The target is the winged helix-turn-helix domain-containing protein from Sphingobacteriales bacterium UPWRP_1.

Target sequence: MAKTATGVILMDFMFRQCTPLSITEIADALATEGAAIDRRTIAAHVSSLCHDYPDRCSVQQCKHQYRRLPVKKYFFYPEIKKCPQT

Starting nanobody, numbered sequentially: QVQLVESGGGLVQAGGSLRLSCAASGISVDDANMGWYRQAPGKERELVAGIEWFDGDTYYADSVKGRFTISRDNAKNTVYLQMNSLKPEDTAVYYCAARSEYDEDTLYWGQGTQVTVSS

A model of the two together, with the target as the first chain:
């Protein structure tokens, strides 16, 4: 399937990230970079990316420290990241 | 402005069933993680069931698995908790909760509805 402009933006963004992010956090970060994409569109593309790259995607259910209602967080494992960690 | 209004609580005999409803306004139930909590006297408020906004995945406390079912009706903007095989231990105030779309550290709460299960 041909890449979409939104899919390319999200793939590039997700492979640059060093920590797991929720869909809301992804939306906020993209808006700061000038790419305002709504949460539902992001969720659809991120889910598709995790399906397409299962070896490089982690989906986690994270509870907040003071709250127990889980939120899904997404992380992609590129071959090389610039993050200062193991 | 987000409002969550619970209904459907009451008194029921052990082994009985109740369905709780949470009518939401100011937020769409398929745009935010929704859940049900309960609080028995002298205990911490605990998560009973939750539903993911995007894919609708559900989660349950171990104590209610197989007996309670969370669901939603997006057209009515309402979340439900079907409670079957009720036990006296299920007696509590039940609260609807929604995670803010914009600040994930914020939960919105309903007023609560009392569920009392008599033996």
């Amino acid at each position: 399937m041909a890449k979409t402009a939104t899919g390319v933006i999200l793939m590039d963004f997700m492979f640059r990230q060093c920590t797991p992010l929720s869909i809301t956090e992804i939306a906020d970060a993209l808006a700061t970079e000038g790419a305002a994409i709504d949460r539902r569109t992001i969720a659809a593309h991120v889910s598709s990316l995790c399906h397409d790259y299962p070896d490089r995607c982690s989906v986690q259910q994270c509870k907040h420290q003071y709250r127990r209602l889980p939120v899904k967080k997404y992380f992609f494992y590129p071959e090389i990241k610039k993050c200062p960690q193991t | 402005q987000v409002q969550l209004v619970e209904s459907g609580g009451g008194l029921v005999q052990a082994g009985g069933s109740l369905r709780l409803s949470c009518a939401a306004s100011g937020i769409s139930v398929d745009d935010a993680n929704m859940g049900w909590y309960r609080q028995a006297p002298g205990k911490e408020r605990e998560l009973v069931a939750g539903i993911e906004w995007f894919d609708g995945d559900t989660y349950y406390a171990d104590s209610v698995k197989g007996r309670f079912t969370i669901s939603r009706d997006n057209a009515k903007n309402t979340v439900y908790l079907q409670m079957n095989s009720l036990k006296p231990e299920d007696t509590a105030v039940y609260y609807c909760a929604a995670r803010s779309e914009y600040d994930e550290d914020t939960l919105y709460w309903g007023q609560g509805t009392q569920v009392t299960v008599s033996s």

All structures and binding changes here are computed, not measured.

## Design 1: position 35

How does the binder change Gly35Ala compare with its parent, the best design so far? It probably underperforms. Gly35, in CDR1, only grazes target Leu69, and with alanine no reliable complex is predicted. There may be no room for even a methyl group.

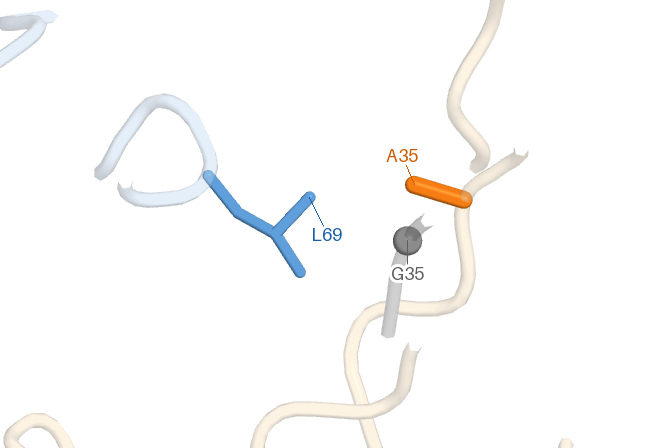
Gly35Ala beside target Leu69, with the old side chain gray, the new one orange and target residues blue. In every panel, a dashed line is a polar contact in that particular model; only those that persist from model to model count as bonds in the text.

## Design 2: position 55

Does Asp55Asn leave affinity intact? No, predicted affinity drops sharply. Asp55, in CDR2, forms a salt bridge with target Lys72. Asparagine is similar in size but neutral, and the binder's placement becomes uncertain, suggesting that the charge matters.

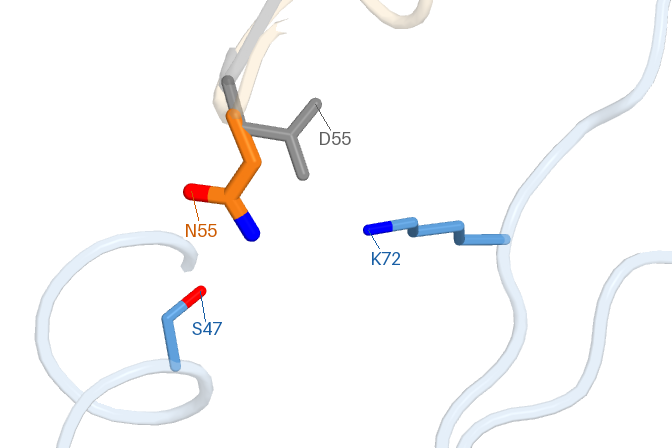
Asp55Asn with target Ser47 and Lys72.

## Design 3: positions 57 and 101

Would Asp57Gly/Glu101Leu make the binder better? Probably not; it looks far worse. In the parent, CDR2's Asp57 also pairs with target Lys72, while CDR3's Glu101 hydrogen-bonds through its backbone to target Thr24. Glycine cannot keep the salt bridge, but with no dependable model, neither change can be singled out.

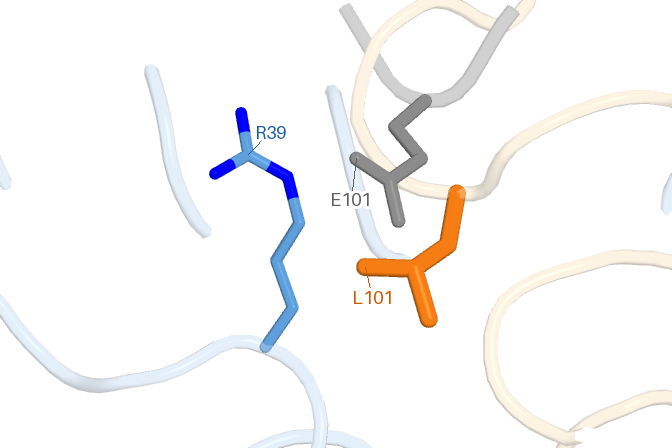
Glu101Leu with target Arg39.

## Design 4: position 52

Does Glu52Pro tend to improve or spoil binding? It is predicted to spoil it badly. Glu52 rests against target Lys72, whereas the proline variant finds no convincing placement. Proline removes a negative charge and restricts the backbone, either of which could unsettle CDR2.

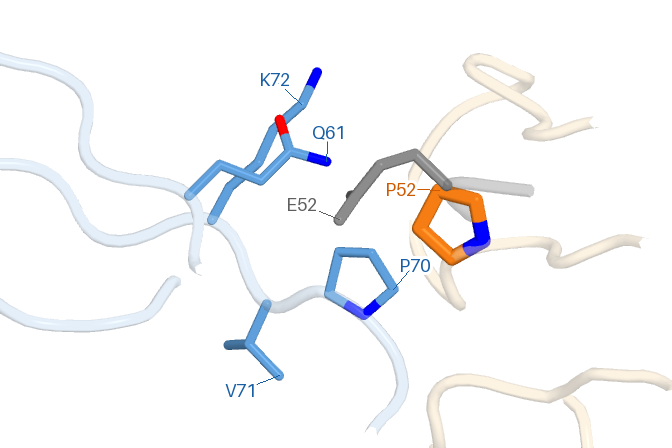
Glu52Pro with target Gln61, Pro70, Val71 and Lys72.

## Design 5: position 35

Is Gly35Ser a better, worse or equivalent binder? A much worse one, by prediction. Like alanine, serine adds bulk where glycine skims target Leu69, and the complex again becomes uncertain. A polar hydroxyl apparently offers no remedy.

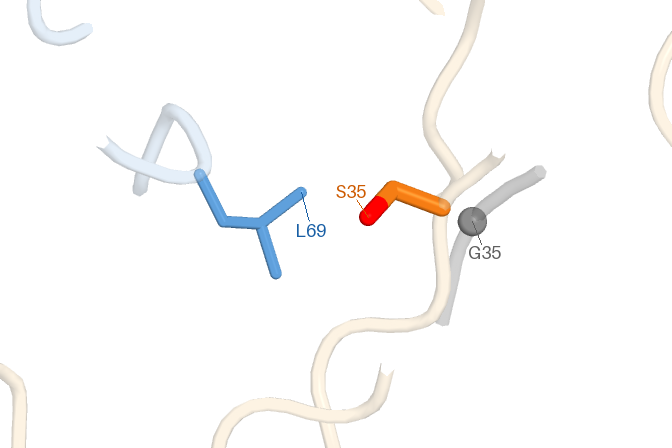
Gly35Ser with target Leu69.

## Design 6: position 107

Would you expect Leu107Ala to help the binder engage the target? No, predicted engagement seems unaffected, and the parent stays. Leu107, in CDR3, lies against target Arg67; alanine touches Arg68 instead. New contacts elsewhere, including a salt bridge from binder Glu101 to target Arg39, may offset the smaller side chain.

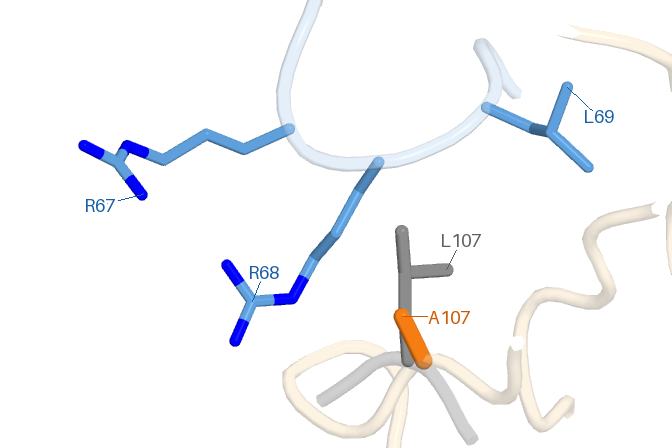
Leu107Ala with target Arg67, Arg68 and Leu69.

## Design 7: positions 54 and 57

How does Phe54Tyr/Asp57Asn compare with the parent? It probably underperforms by a wide margin, and yields no trustworthy complex. CDR2's Phe54 covers Ala43 and Ala44 on a target helix. Tyrosine adds a hydroxyl there, while asparagine removes a charge facing target Lys72. Both designs lacking Asp57 fare badly, though each carries another change.

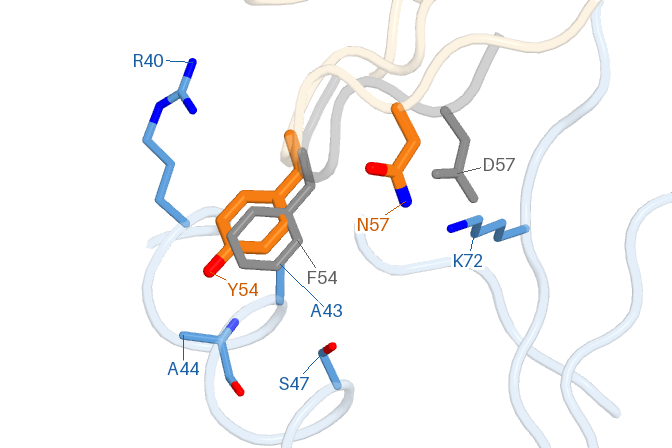
Phe54Tyr/Asp57Asn with target Arg40, Ala43, Ala44, Ser47 and Lys72.

## Design 8: position 101

Does Glu101Ile leave affinity intact? Predicted affinity actually increases, making this the new parent. Isoleucine keeps the backbone hydrogen bond to target Thr24, adds one to Arg39 and packs against that arginine, whose long aliphatic stem can suit a hydrophobic neighbor. This seems to outweigh hydrogen bonds lost from binder Asp31 to target Arg39 and from binder Asn33 to target Pro70.

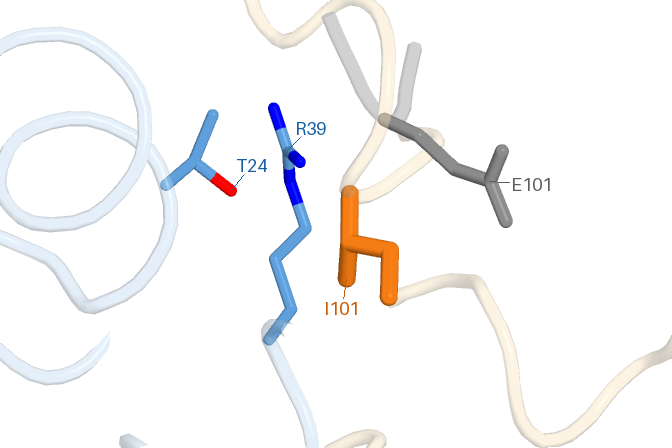
Glu101Ile with target Thr24 and Arg39.

## Design 9: positions 54 and 107

Would Phe54Trp/Leu107Gln make the binder better? Probably, yes, and both changes carry forward. Tryptophan still covers target Ala43 and Ala44, and its ring NH allows a hydrogen bond to Ser47. Where leucine only packed along target Arg67 to Leu69, glutamine hydrogen-bonds to the backbone of Arg67 and Leu69 while still touching Arg68 and Leu69. Binder Glu52 also gains a hydrogen bond to target Gln61. Either change could account for the improvement.

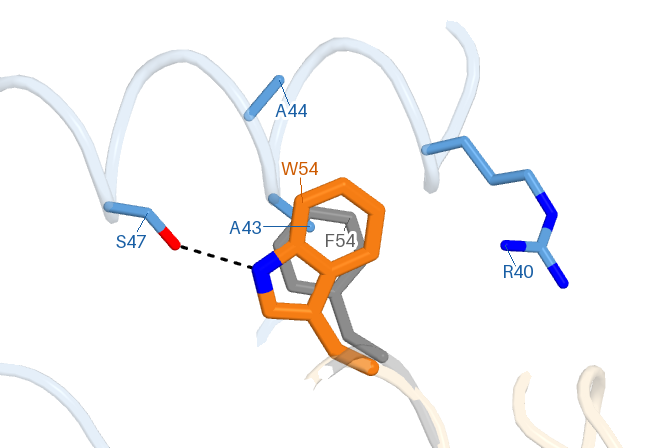
Phe54Trp with target Arg40, Ala43, Ala44 and Ser47.

## Design 10: positions 53 and 107

Does Trp53Phe/Gln107Phe tend to improve or spoil binding? It is expected to spoil it severely. CDR2's Trp53 spans target Ile23, Arg39, Arg40 and Ala43. Phenylalanine offers less surface there and, at 107, cannot make glutamine's hydrogen bonds. No credible complex emerges to distinguish these costs.

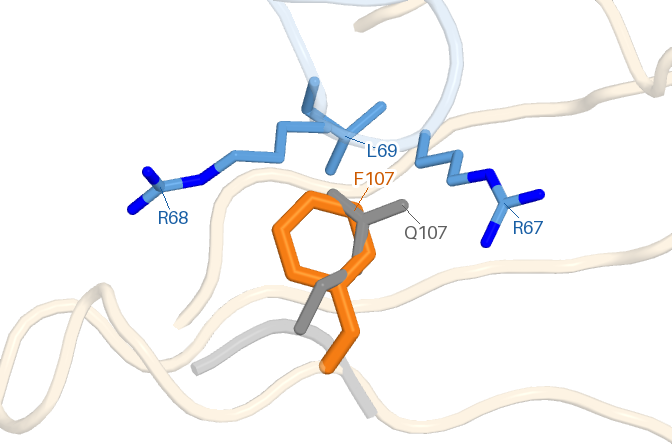
Gln107Phe with target Arg67, Arg68 and Leu69.

## Design 11: positions 30 and 99

Is Asp30Ser/Arg99Leu better, worse or equivalent? It is predicted to be equivalent, so the parent stays. In CDR1, serine replaces a salt bridge to target Arg40 with a hydrogen bond and keeps the backbone bond. In CDR3, Arg99 touches target Arg68, Leu69 and Val71 and hydrogen-bonds to Leu69's backbone, but puts its positive charge near Arg68. Leucine keeps only the Leu69 packing, so reduced repulsion may balance lost contact.

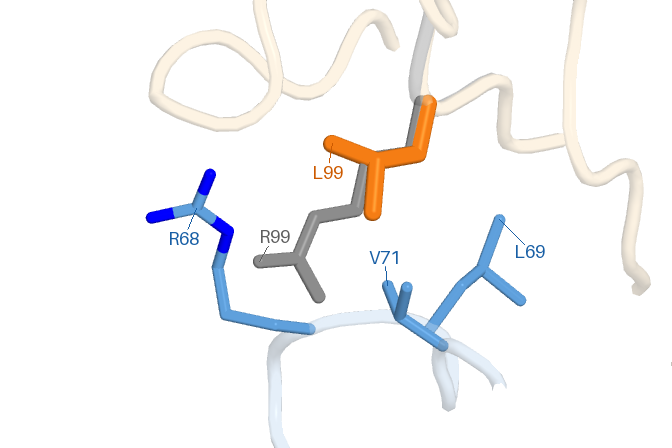
Arg99Leu with target Arg68, Leu69 and Val71.

## Design 12: positions 99 and 101

Would you expect Arg99Asn/Ile101Val to help engagement? No, it should hinder it. Valine preserves isoleucine's contacts with target Thr24 and Arg39, but the short, polar asparagine scarcely reaches Arg68, Leu69 and Val71. That makes position 99 the likelier cause, although hydrogen bonds elsewhere also disappear.

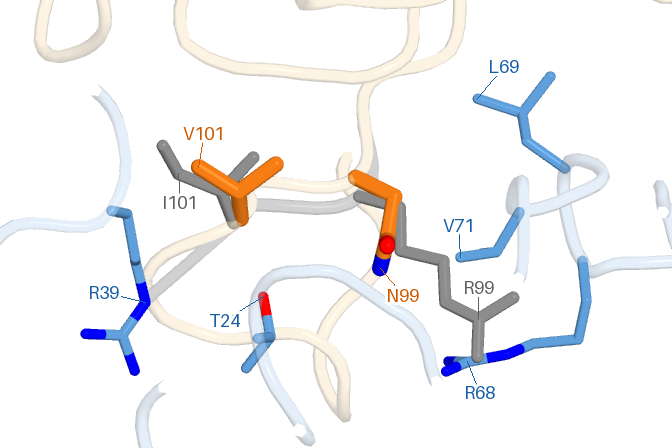
Arg99Asn/Ile101Val with target Thr24, Arg39, Arg68, Leu69 and Val71.

## Design 13: position 30

How does Asp30Leu compare with the parent? It probably matches it, and is not kept. Leucine loses the salt bridge to target Arg40 but retains the backbone hydrogen bond. As with serine, the charge here appears dispensable.

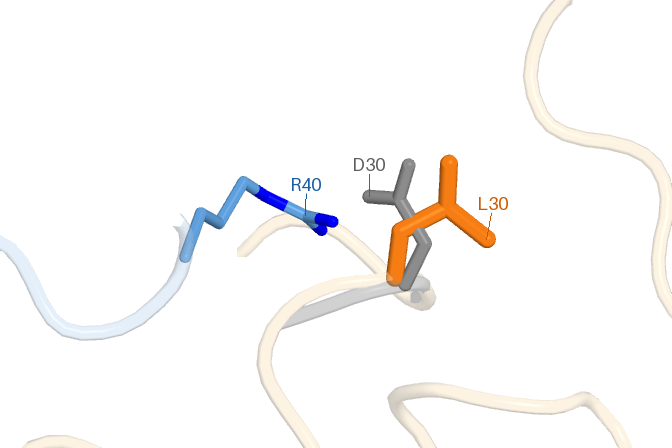
Asp30Leu with target Arg40.

## Design 14: positions 98 and 102

Does Ala98Glu/Tyr102Arg leave affinity intact? No, predicted affinity drops. Both positions lie in CDR3. Glutamate, like alanine, hardly contacts target Leu69. Tyr102 leans on target Arg39, and arginine replaces that packing with a nearby like charge, a plausible though unisolated cause.

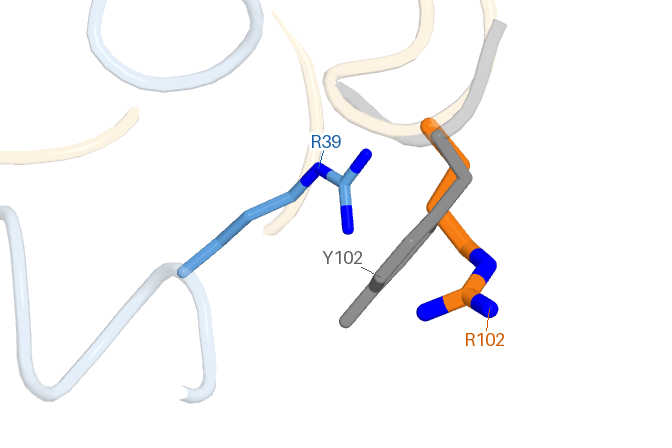
Tyr102Arg with target Arg39.

## Design 15: positions 98 and 99

Would Ala98Ser/Arg99His make the binder better? Probably not; it looks worse. Serine remains marginal to target Leu69. Histidine packs against Leu69 but gives up arginine's hydrogen bond and its reach to target Arg68 and Val71. Leucine had similar contacts without a net penalty, so the serine, or lost hydrogen bonds from binder Glu52 and Glu104, may contribute.

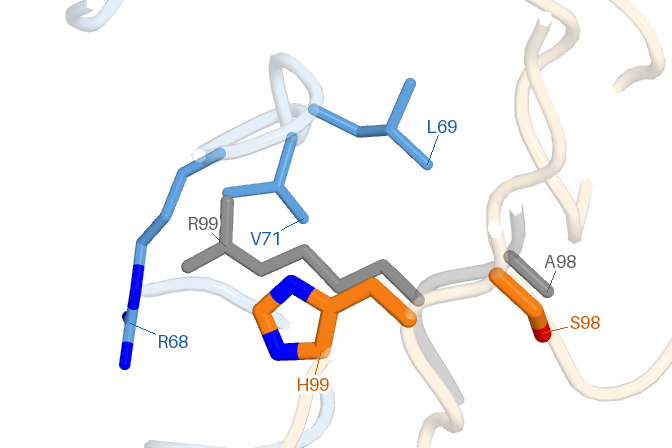
Ala98Ser/Arg99His with target Arg68, Leu69 and Val71.

## Design 16: position 55

Does Asp55Tyr tend to improve or spoil binding? The prediction is that it spoils it. Tyrosine trades the salt bridge with target Lys72 for packing against Ser47 and His51, and binder Trp54 loses its hydrogen bond to Ser47. As with asparagine, a neutral residue seems a poor substitute.

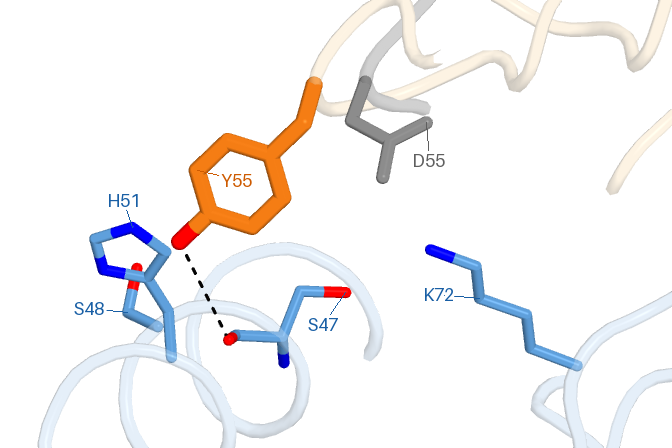
Asp55Tyr with target Ser47, Ser48, His51 and Lys72.

## Design 17: positions 31 and 52

Is Asp31Val/Glu52Leu better, worse or equivalent? It is predicted to be far worse, with no dependable binding arrangement. CDR1's Asp31 forms a salt bridge with target Arg40, while Glu52 hydrogen-bonds to target Gln61 and touches Lys72. Both acids become hydrophobic beside positive charges, and either loss could be responsible.

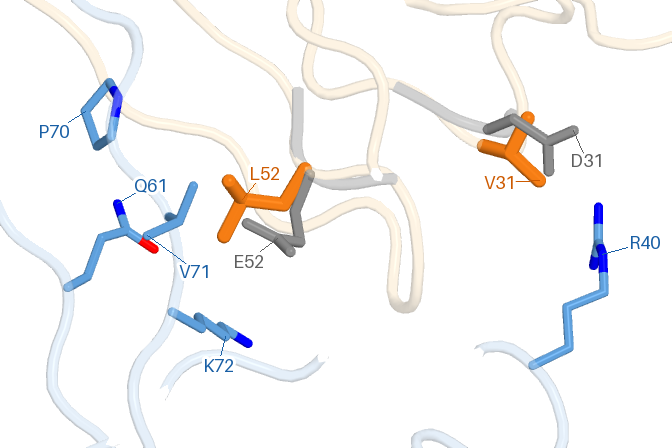
Asp31Val/Glu52Leu with target Arg40, Gln61, Pro70, Val71 and Lys72.

## Design 18: positions 35 and 102

Would you expect Gly35Val/Tyr102Thr to help engagement? No, it should hinder it greatly, and the modelled placement is unreliable. Threonine removes the ring resting on target Arg39, while valine adds bulk near target Leu69. Given the alanine and serine results, losing Gly35 might suffice.

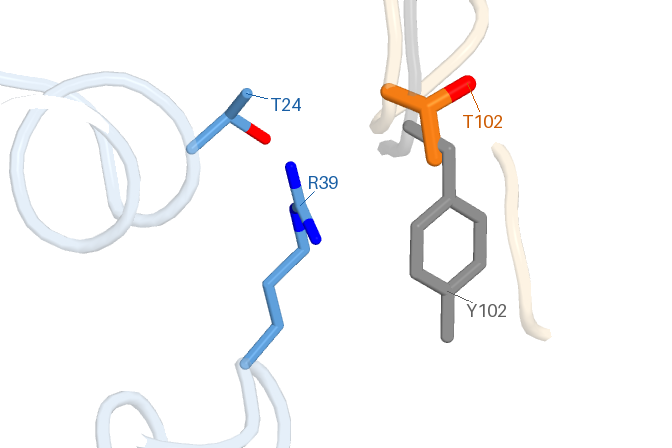
Tyr102Thr with target Thr24 and Arg39.

## Design 19: positions 52 and 99

How does Glu52Asp/Arg99Met compare with the parent? It probably outperforms it, and both changes are kept. Aspartate loses the hydrogen bond to target Gln61 but stays negative and against Lys72. Methionine gives up the hydrogen bond to target Leu69, yet preserves packing across Arg68, Leu69 and Val71 without arginine's charge. Relieved repulsion is a reasonable explanation, though neither change is tested alone.

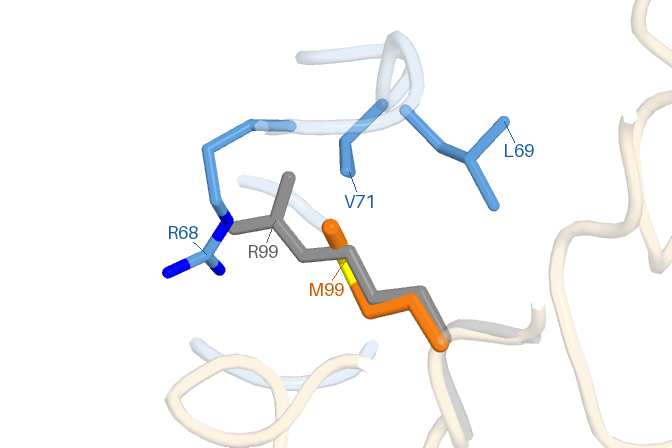
Arg99Met with target Arg68, Leu69 and Val71.

## What the target favors

The best design carries Glu52Asp/Phe54Trp/Arg99Met/Glu101Ile/Leu107Gln. It is predicted to bind far better than the start, with moderate confidence in its interface.

Final sequence: QVQLVESGGGLVQAGGSLRLSCAASGISVDDANMGWYRQAPGKERELVAGIDWWDGDTYYADSVKGRFTISRDNAKNTVYLQMNSLKPEDTAVYYCAAMSIYDEDTQYWGQGTQVTVSS

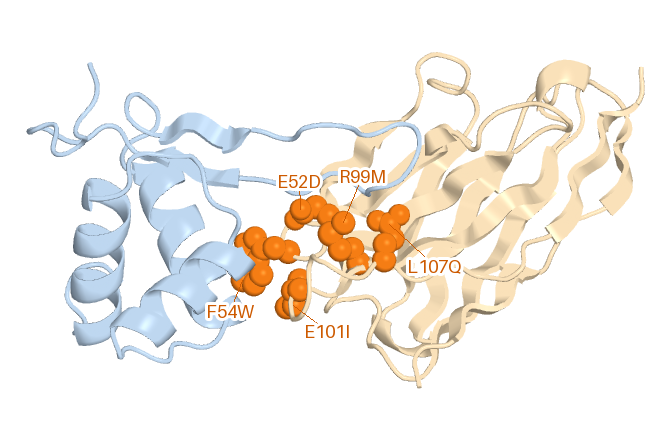
The final complex, with the target pale blue, the binder pale orange and side chains differing from the start as orange spheres.

The predictions favor acidic binder residues around target Lys72, most clearly Asp55 and probably also positions 52 and 57. Binder Asp31 pairs with target Arg40, while position 30 tolerates neutral side chains. Large aromatics at 53 and 54 suit the target helix bearing Ala43 and Ser47, and binder Ile101 and Tyr102 pack against target Arg39.

Along the target loop from Arg67 to Val71, the predictions favor a long, uncharged side chain at binder position 99 and a hydrogen-bonding glutamine at 107, although both arrive alongside other changes. Unchanged framework residues Tyr37 and Leu47 of the binder also contact this loop.

The predictions argue against replacing binder Gly35, neutralizing Asp55 or putting proline at 52 and, more tentatively, against shorter polar residues at 99 or a positive charge facing target Arg39.